User: The target is a YlbF family regulator from Lachnospiraceae.

Target sequence: MSDEVTRQTEALASAIVNSEEYQTLQKYEEQLKEKPDLRRKIDHFRDKTYRFQQQEGIDPYEEVDKLDQEFVQLRSDTLANAYLEAELAFCRMMQNIQEALVKNLDIAIPDEV

Starting binder: MEKAEKLLDVFDNGAPVLKEPAKKLIELAKKKSPEEQKEAEDLIVEIAKVVVNSKLLPLLPFIMIKDALRALRKLEKKLS

Predicted complex (target, then binder):
Amino acid sequence: MSDEVTRQTEALASAIVNSEEYQTLQKYEEQLKEKPDLRRKIDHFRDKTYRFQQQEGIDPYEEVDKLDQEFVQLRSDTLANAYLEAELAFCRMMQNIQEALVKNLDIAIPDEV
Amino acid sequence: MEKAEKLLDVFDNGAPVLKEPAKKLIELAKKKSPEEQKEAEDLIVEIAKVVVNSKLLPLLPFIMIKDALRALRKLEKKLS
Repeated sequence: MSDEVTRQTEALASAIVNSEEYQTLQKYEEQLKEKPDLRRKIDHFRDKTYRFQQQEGIDPYEEVDKLDQEFVQLRSDTLANAYLEAELAFCRMMQNIQEALVKNLDIAIPDEV
Repeated sequence: MEKAEKLLDVFDNGAPVLKEPAKKLIELAKKKSPEEQKEAEDLIVEIAKVVVNSKLLPLLPFIMIKDALRALRKLEKKLS
């Protein structure tokens, strides 16, 4: 017999793919294929963001303000702004899903302190 | 503040850039009223949740890191 958890997990995966958040993100992914220079700028900034998140021993307040100036310039392009907003909305949906999946589990007590 | 101190380890695996700002806020808040300590602890808990709930993501979007750092800076200045 199919595991009920497996069945519901597949249903959730389908719902995520069919969500407005995922569909909007994919729409802008397709449009970015026609603008490789813009796509490259977006990916470069995303790499900078990742590297910044991993840094220790720097002044994060000064550096984040510098990155924000670059972020503002990137968002001046209408497609870039729309893509980044869609990325944020998708990330928020995934965070809500992860929170919901573990919210009612009575495990990992030390991690919740 | 004990809860906030325990949550500092959350940042090591997801967003190490947040650890020292959060630690600095904790040390500052320890010298303040119980209400101000709760305010600092609530902020750190909120930020830790953002990091913990991002495990299914390839990276945290810049806005989430920016908002976390600016909230920490703003509260640090308020308590200074």

Model: Every structure and change in binding described here is a computational prediction rather than an experimental observation.

User: What does swapping the binder's valine 17 to glutamine do? The valine rests against the target's Phe52 and Gln53, with backbone hydrogen bonds to Gln53 and Gln55.

Model: The modelled interface deteriorates sharply, so the starting design remains the baseline. Glutamine touches the same pair, but the backbone bonds disappear, as does the one from binder Leu60 to target Gln53. A compact, nonpolar side chain probably helps seat this stretch of backbone.

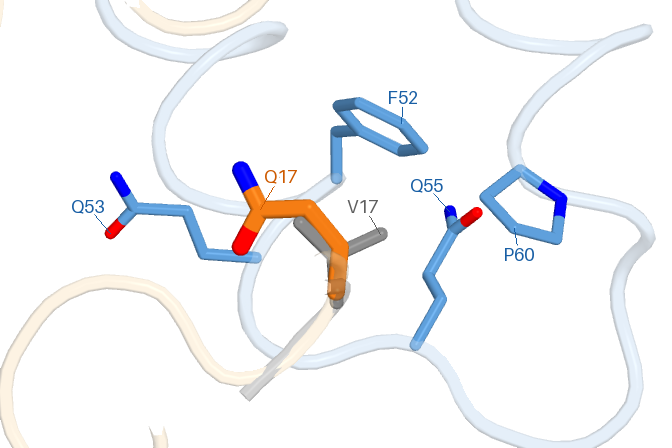
Valine 17 to glutamine near target Phe52, Gln53 and Gln55, with the old side chain gray, the new one orange and target residues blue. In every panel, a dashed line is a polar contact in that particular model; some don't hold up in repeat predictions, and the text doesn't count them.

User: Suppose we combine lysine 6 to arginine, phenylalanine 62 to tyrosine and leucine 72 to isoleucine. Lys6 has no lasting contact, Leu72 grazes target Tyr61, and Phe62 nestles among the target's Phe45, Thr49, Val64, Leu67, Asp68 and Phe71.

Model: This mutant's modelled interface deteriorates. Positions 6 and 72 stay peripheral, while tyrosine keeps the pocket contacts and adds hydrogen bonds to target Asp68 and the Val64 backbone. Burying a hydroxyl may cost more than those bonds repay, though the swaps are not separated here.

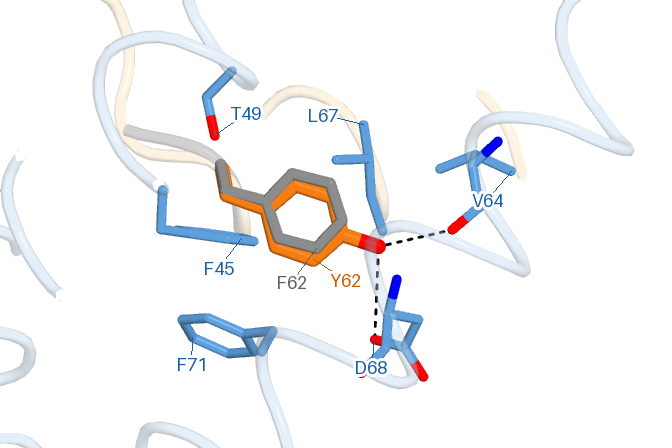
Phenylalanine 62 to tyrosine among target Phe45, Val64, Asp68 and Phe71.

User: And isoleucine 63 to valine? The isoleucine, in the binder's fourth helix, leans on target Phe71.

Model: The modelled interface is essentially unchanged, and the baseline stays. Valine touches the target's Phe71 and Leu88, so the extra carbon seems dispensable.

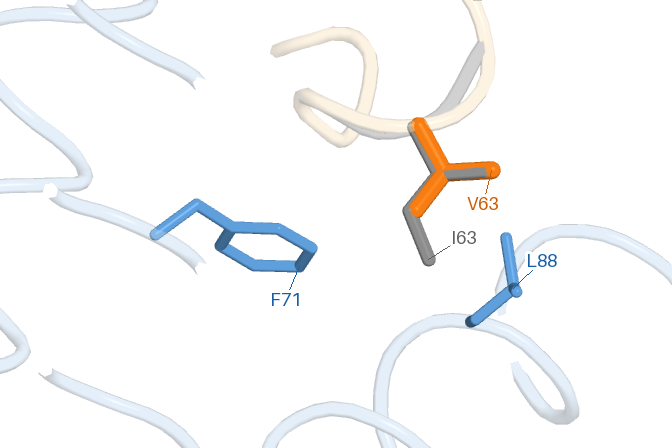
Isoleucine 63 to valine beside target Phe71 and Leu88.

User: Leu57, in a binder loop, lies against target Cys91 and Met94. What about leucine 57 to glycine?

Model: The modelled interface holds steady, so the swap is not adopted. Glycine only brushes target Met94, but the binder's Pro58 now meets target Phe90, Cys91 and Met94, plausibly covering for the leucine.

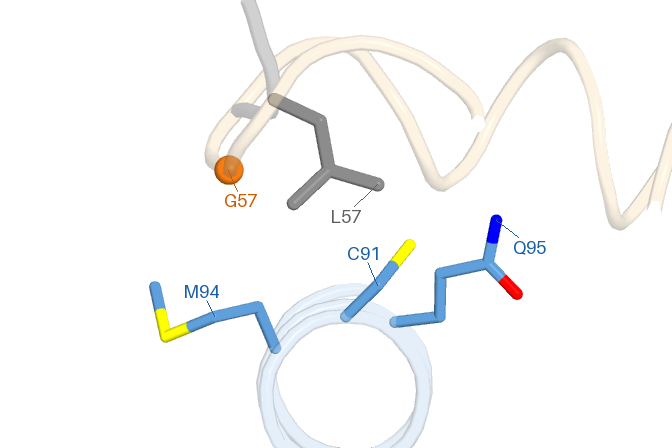
Leucine 57 to glycine near target Cys91, Met94 and Gln95.

User: Consider asparagine 53 to tyrosine, isoleucine 63 to tyrosine and leucine 69 to phenylalanine. On the target, Asn53 touches Gln95 and Glu99, Ile63 touches Phe71, and Leu69 touches Phe52, Pro60, Tyr61 and Val64.

Model: There is no real change in the modelled interface, and none is kept. Both tyrosines reach more of the target, and the phenylalanine keeps leucine's partners. However, binder Arg70 loses its salt bridges to target Asp65 and Asp68, which may cancel the extra packing.

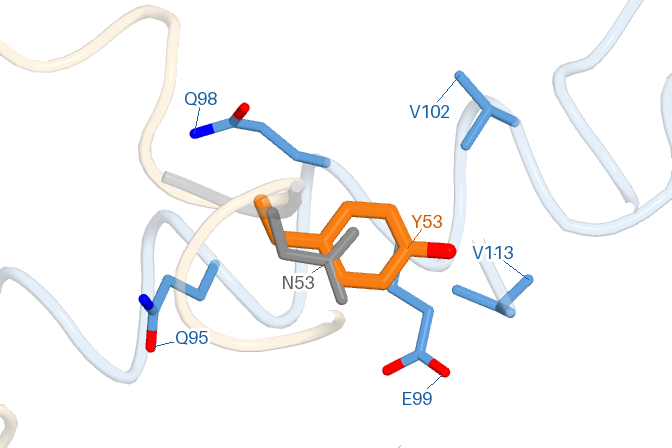
Asparagine 53 to tyrosine with target Gln95, Gln98, Glu99, Val102 and Val113.

User: How about valine 52 to leucine, phenylalanine 62 to leucine and arginine 70 to serine? Val52 has a backbone hydrogen bond to target Gln98, Phe62 fills its pocket, and Arg70 pairs with target Asp65 and Asp68.

Model: Together they make the modelled interface deteriorate. Leu52 trades its bond for contact with target Ile109, Leu62 no longer reaches target Val64 or Asp68, and Ser70 forms no salt bridges. Any of these losses could contribute.

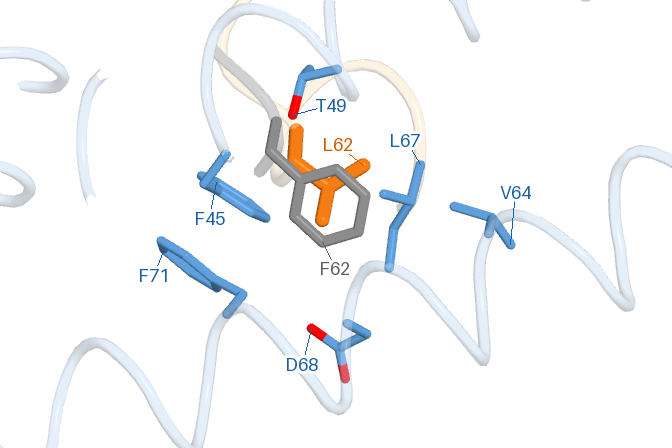
Phenylalanine 62 to leucine among target Phe45, Thr49, Leu67 and Phe71.

User: What happens with serine 54 to arginine, phenylalanine 62 to tyrosine and glutamate 76 to leucine? Ser54 skims target Gln95 and Gln98, Phe62 sits in the pocket, and Glu76 skims target Tyr61.

Model: The modelled interface deteriorates severely. Arg54 and Leu76 find no stable partners, Tyr62 again bonds to target Asp68, and binder Val52 loses its bond to target Gln98. Both mutants with Tyr62 fare poorly, which makes it a suspect without proving it responsible.

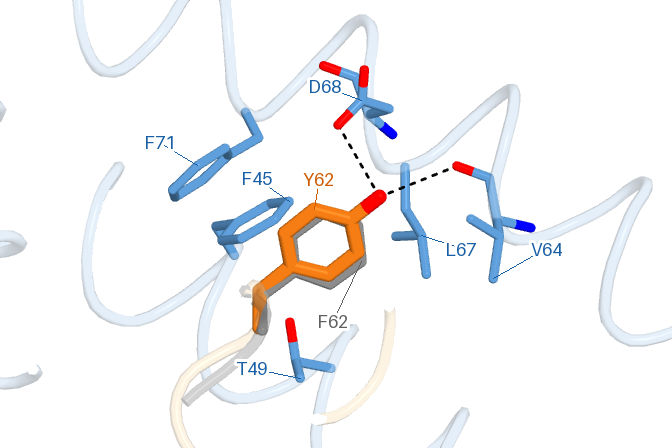
Phenylalanine 62 to tyrosine with target Phe45, Leu67, Asp68 and Phe71.

User: The binder's loop residue Leu59 rests on target Arg46. What does leucine 59 to glycine do?

Model: The modelled interface improves, and this mutant becomes the baseline. Glycine makes only glancing contact with target Tyr50 and Gln53, so added contacts do not explain the gain. Perhaps its flexibility eases the loop, or leucine was a poor neighbor for the charged arginine.

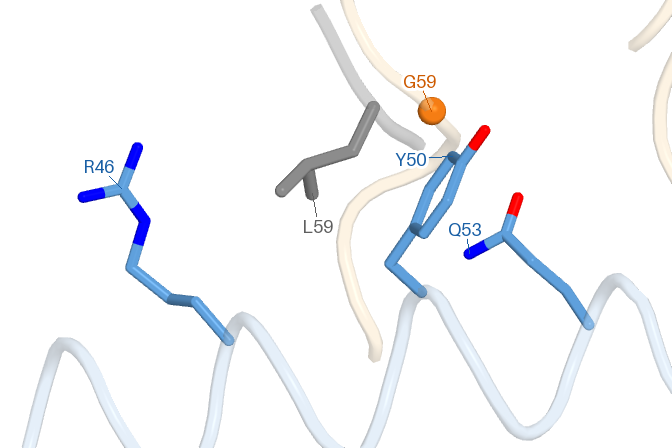
Leucine 59 to glycine near target Arg46, Tyr50 and Gln53.

User: What of leucine 60 to isoleucine, where the binder's backbone bonds to target Gln53?

Model: The modelled interface stays about level, so leucine remains. Isoleucine keeps the bond, as expected of an interaction made by the main chain.

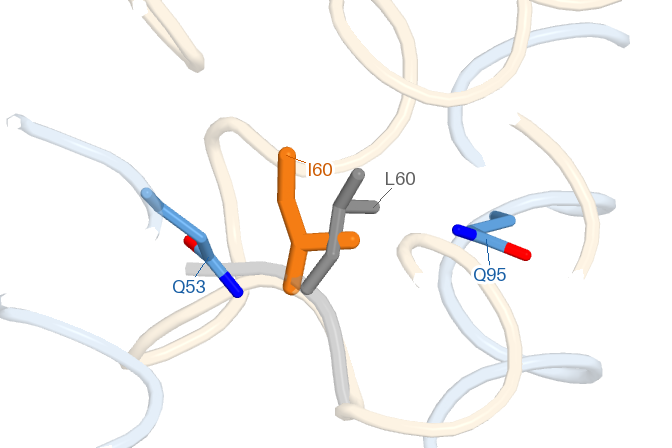
Leucine 60 to isoleucine with target Gln53 and Gln95.

User: Binder Lys66 touches target Val64 and forms a salt bridge with target Asp68. How does lysine 66 to serine fare?

Model: It leaves the modelled interface much as it was and is not retained. Serine gives up the bridge and just grazes target Val64. This charge pair seems to add little, perhaps because water competes for it.

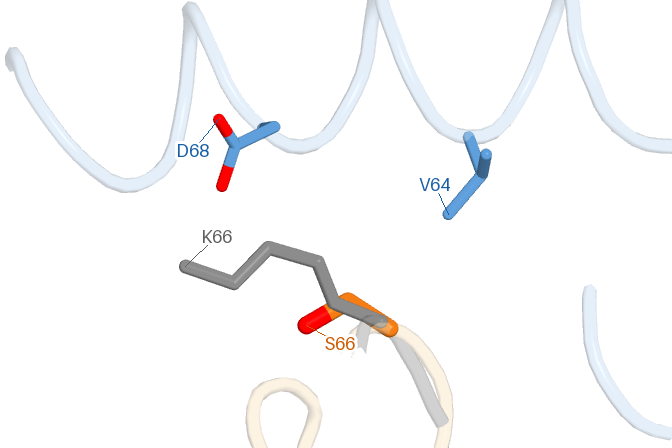
Lysine 66 to serine beside target Val64 and Asp68.

User: Take proline 16 to tyrosine, lysine 49 to alanine and leucine 69 to tyrosine. Pro16 meets target Gln54 and Glu56, Lys49 meets target Val113, and Leu69 covers target Phe52, Pro60, Tyr61 and Val64.

Model: Here the modelled interface deteriorates greatly. Tyr16 adds a backbone bond to target Gln53, Ala49 loses touch, and Tyr69 leaves target Phe52 while bonding to target Asp59 and Tyr61. Binder Phe62 also loses target Val64. New polar bonds may not compensate for disturbed packing, but no single swap can be blamed.

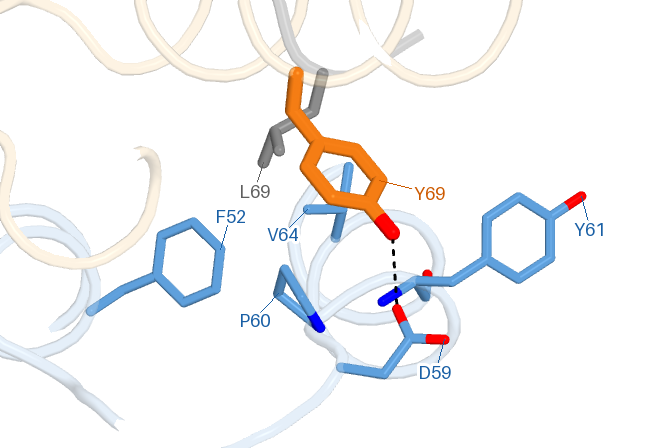
Leucine 69 to tyrosine near target Phe52, Asp59, Pro60, Tyr61 and Val64.

User: And phenylalanine 62 to valine alone, in the pocket running from target Phe45 to Phe71?

Model: The modelled interface deteriorates. Like leucine earlier, valine touches the target's Phe45, Thr49, Leu67 and Phe71 but misses Val64 and Asp68. This isolated swap suggests that the pocket needs the ring's bulk as well as its nonpolar character.

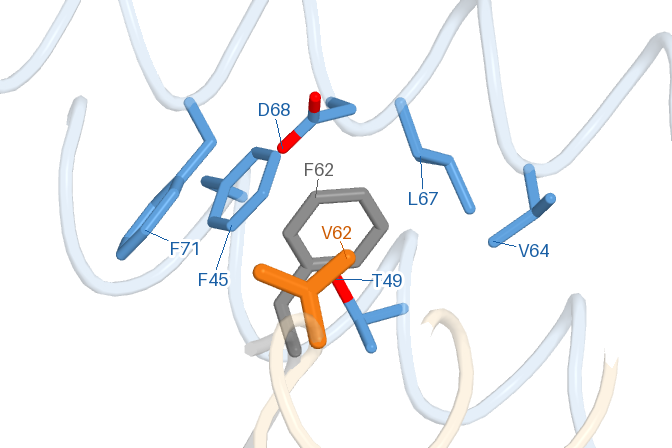
Phenylalanine 62 to valine among target Phe45, Thr49, Leu67 and Phe71.

User: Leu56, in the binder loop, lies against target Gln98 and bonds to it through the backbone. What about leucine 56 to arginine?

Model: A large deterioration of the modelled interface follows. Arginine loses the bond and scarcely reaches target Gln98. A long, charged side chain probably settles poorly so close to the target's nonpolar Met94.

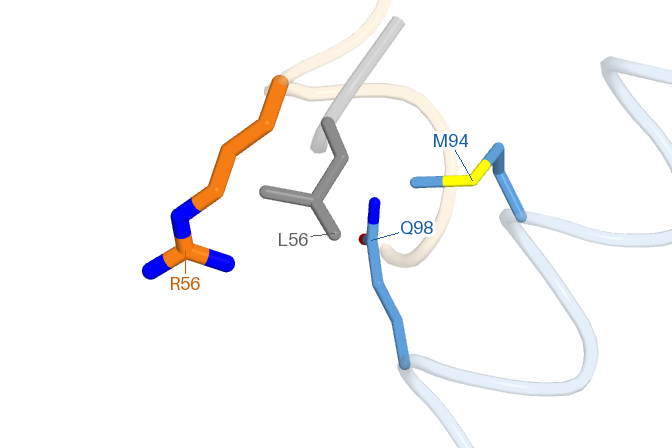
Leucine 56 to arginine near target Met94 and Gln98.

User: What comes of aspartate 12 to lysine, lysine 49 to arginine and isoleucine 63 to glutamate? Asp12 has no regular partner, Lys49 touches target Val113, and Ile63 now touches target Phe71 and Leu88.

Model: The modelled interface improves, and all three enter the baseline. Lys12 brushes target Glu56, Arg49 brushes target Glu99, and Glu63 keeps isoleucine's partners, with target Arg75 nearby. Better charge matching is plausible, but no new salt bridge appears and the credit cannot be divided.

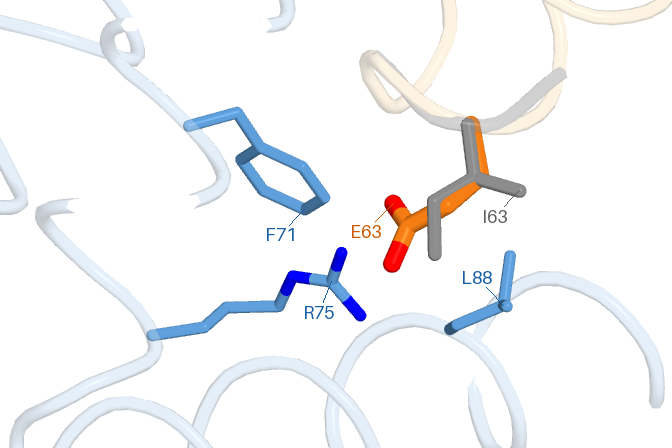
Isoleucine 63 to glutamate with target Phe71, Arg75 and Leu88.

User: On this baseline, how does leucine 60 to isoleucine behave? The leucine's backbone still bonds to target Gln53.

Model: Again the modelled interface hardly shifts, and leucine stays. The bond survives while contacts elsewhere reshuffle, suggesting that either side chain serves.

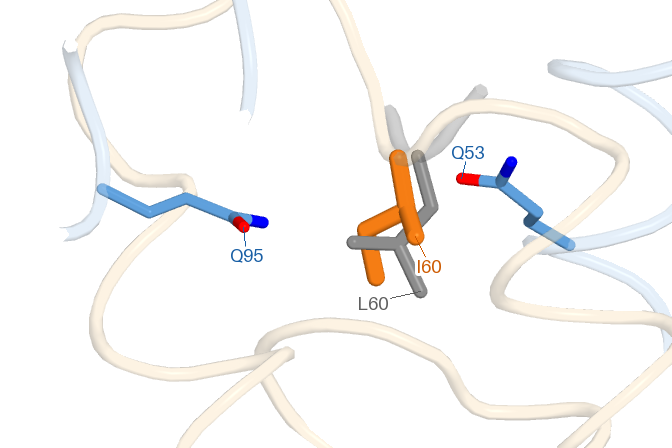
Leucine 60 to isoleucine beside target Gln53 and Gln95.

User: What about lysine 6 to arginine alone? This residue in the binder's first helix has no persistent target contact.

Model: The modelled interface is effectively the same, and the baseline stands. Arginine finds no partner either, so the earlier mutant containing it more likely suffered from its other swaps.

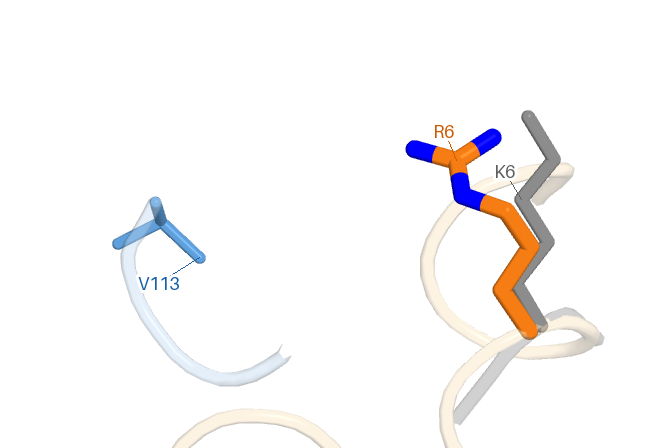
Lysine 6 to arginine with target Val113.

User: Which design comes out best?

Model: The one carrying leucine 59 to glycine, aspartate 12 to lysine, lysine 49 to arginine and isoleucine 63 to glutamate. Its modelled interface improves on the start and is predicted with confidence.

Final binder: MEKAEKLLDVFKNGAPVLKEPAKKLIELAKKKSPEEQKEAEDLIVEIARVVVNSKLLPGLPFEMIKDALRALRKLEKKLS

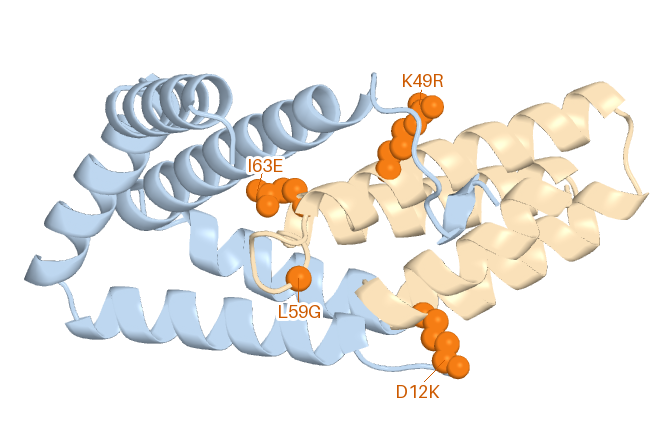
The final complex, with the target pale blue, the binder pale orange and the side chains that differ from the start as orange spheres.

User: What does this target want from a binder?

Model: The predictions favor phenylalanine at binder position 62, filling the pocket around target Phe45, Leu67 and Phe71. They also favor compact, nonpolar Val17, with its backbone bonded to target Gln53 and Gln55, and Leu56 near target Met94. Position 69 covers target Phe52 and Tyr61 and appears to suit leucine or phenylalanine.

Glycine is preferred to leucine at 59, and Lys12, Arg49 and Glu63 are favored as a set. Binder Arg70 and Arg73 complement the target's acidic Asp65 and Asp68 patch, though their value is not isolated. Binder positions 6, 57, 60, 63 and 66 tolerate the swaps tried.

The predictions argue against glutamine at 17, arginine at 56 and small side chains at 62, and less firmly against tyrosine at 62 or 69. Extra hydrogen bonds or a broader footprint do not by themselves improve the modelled interface.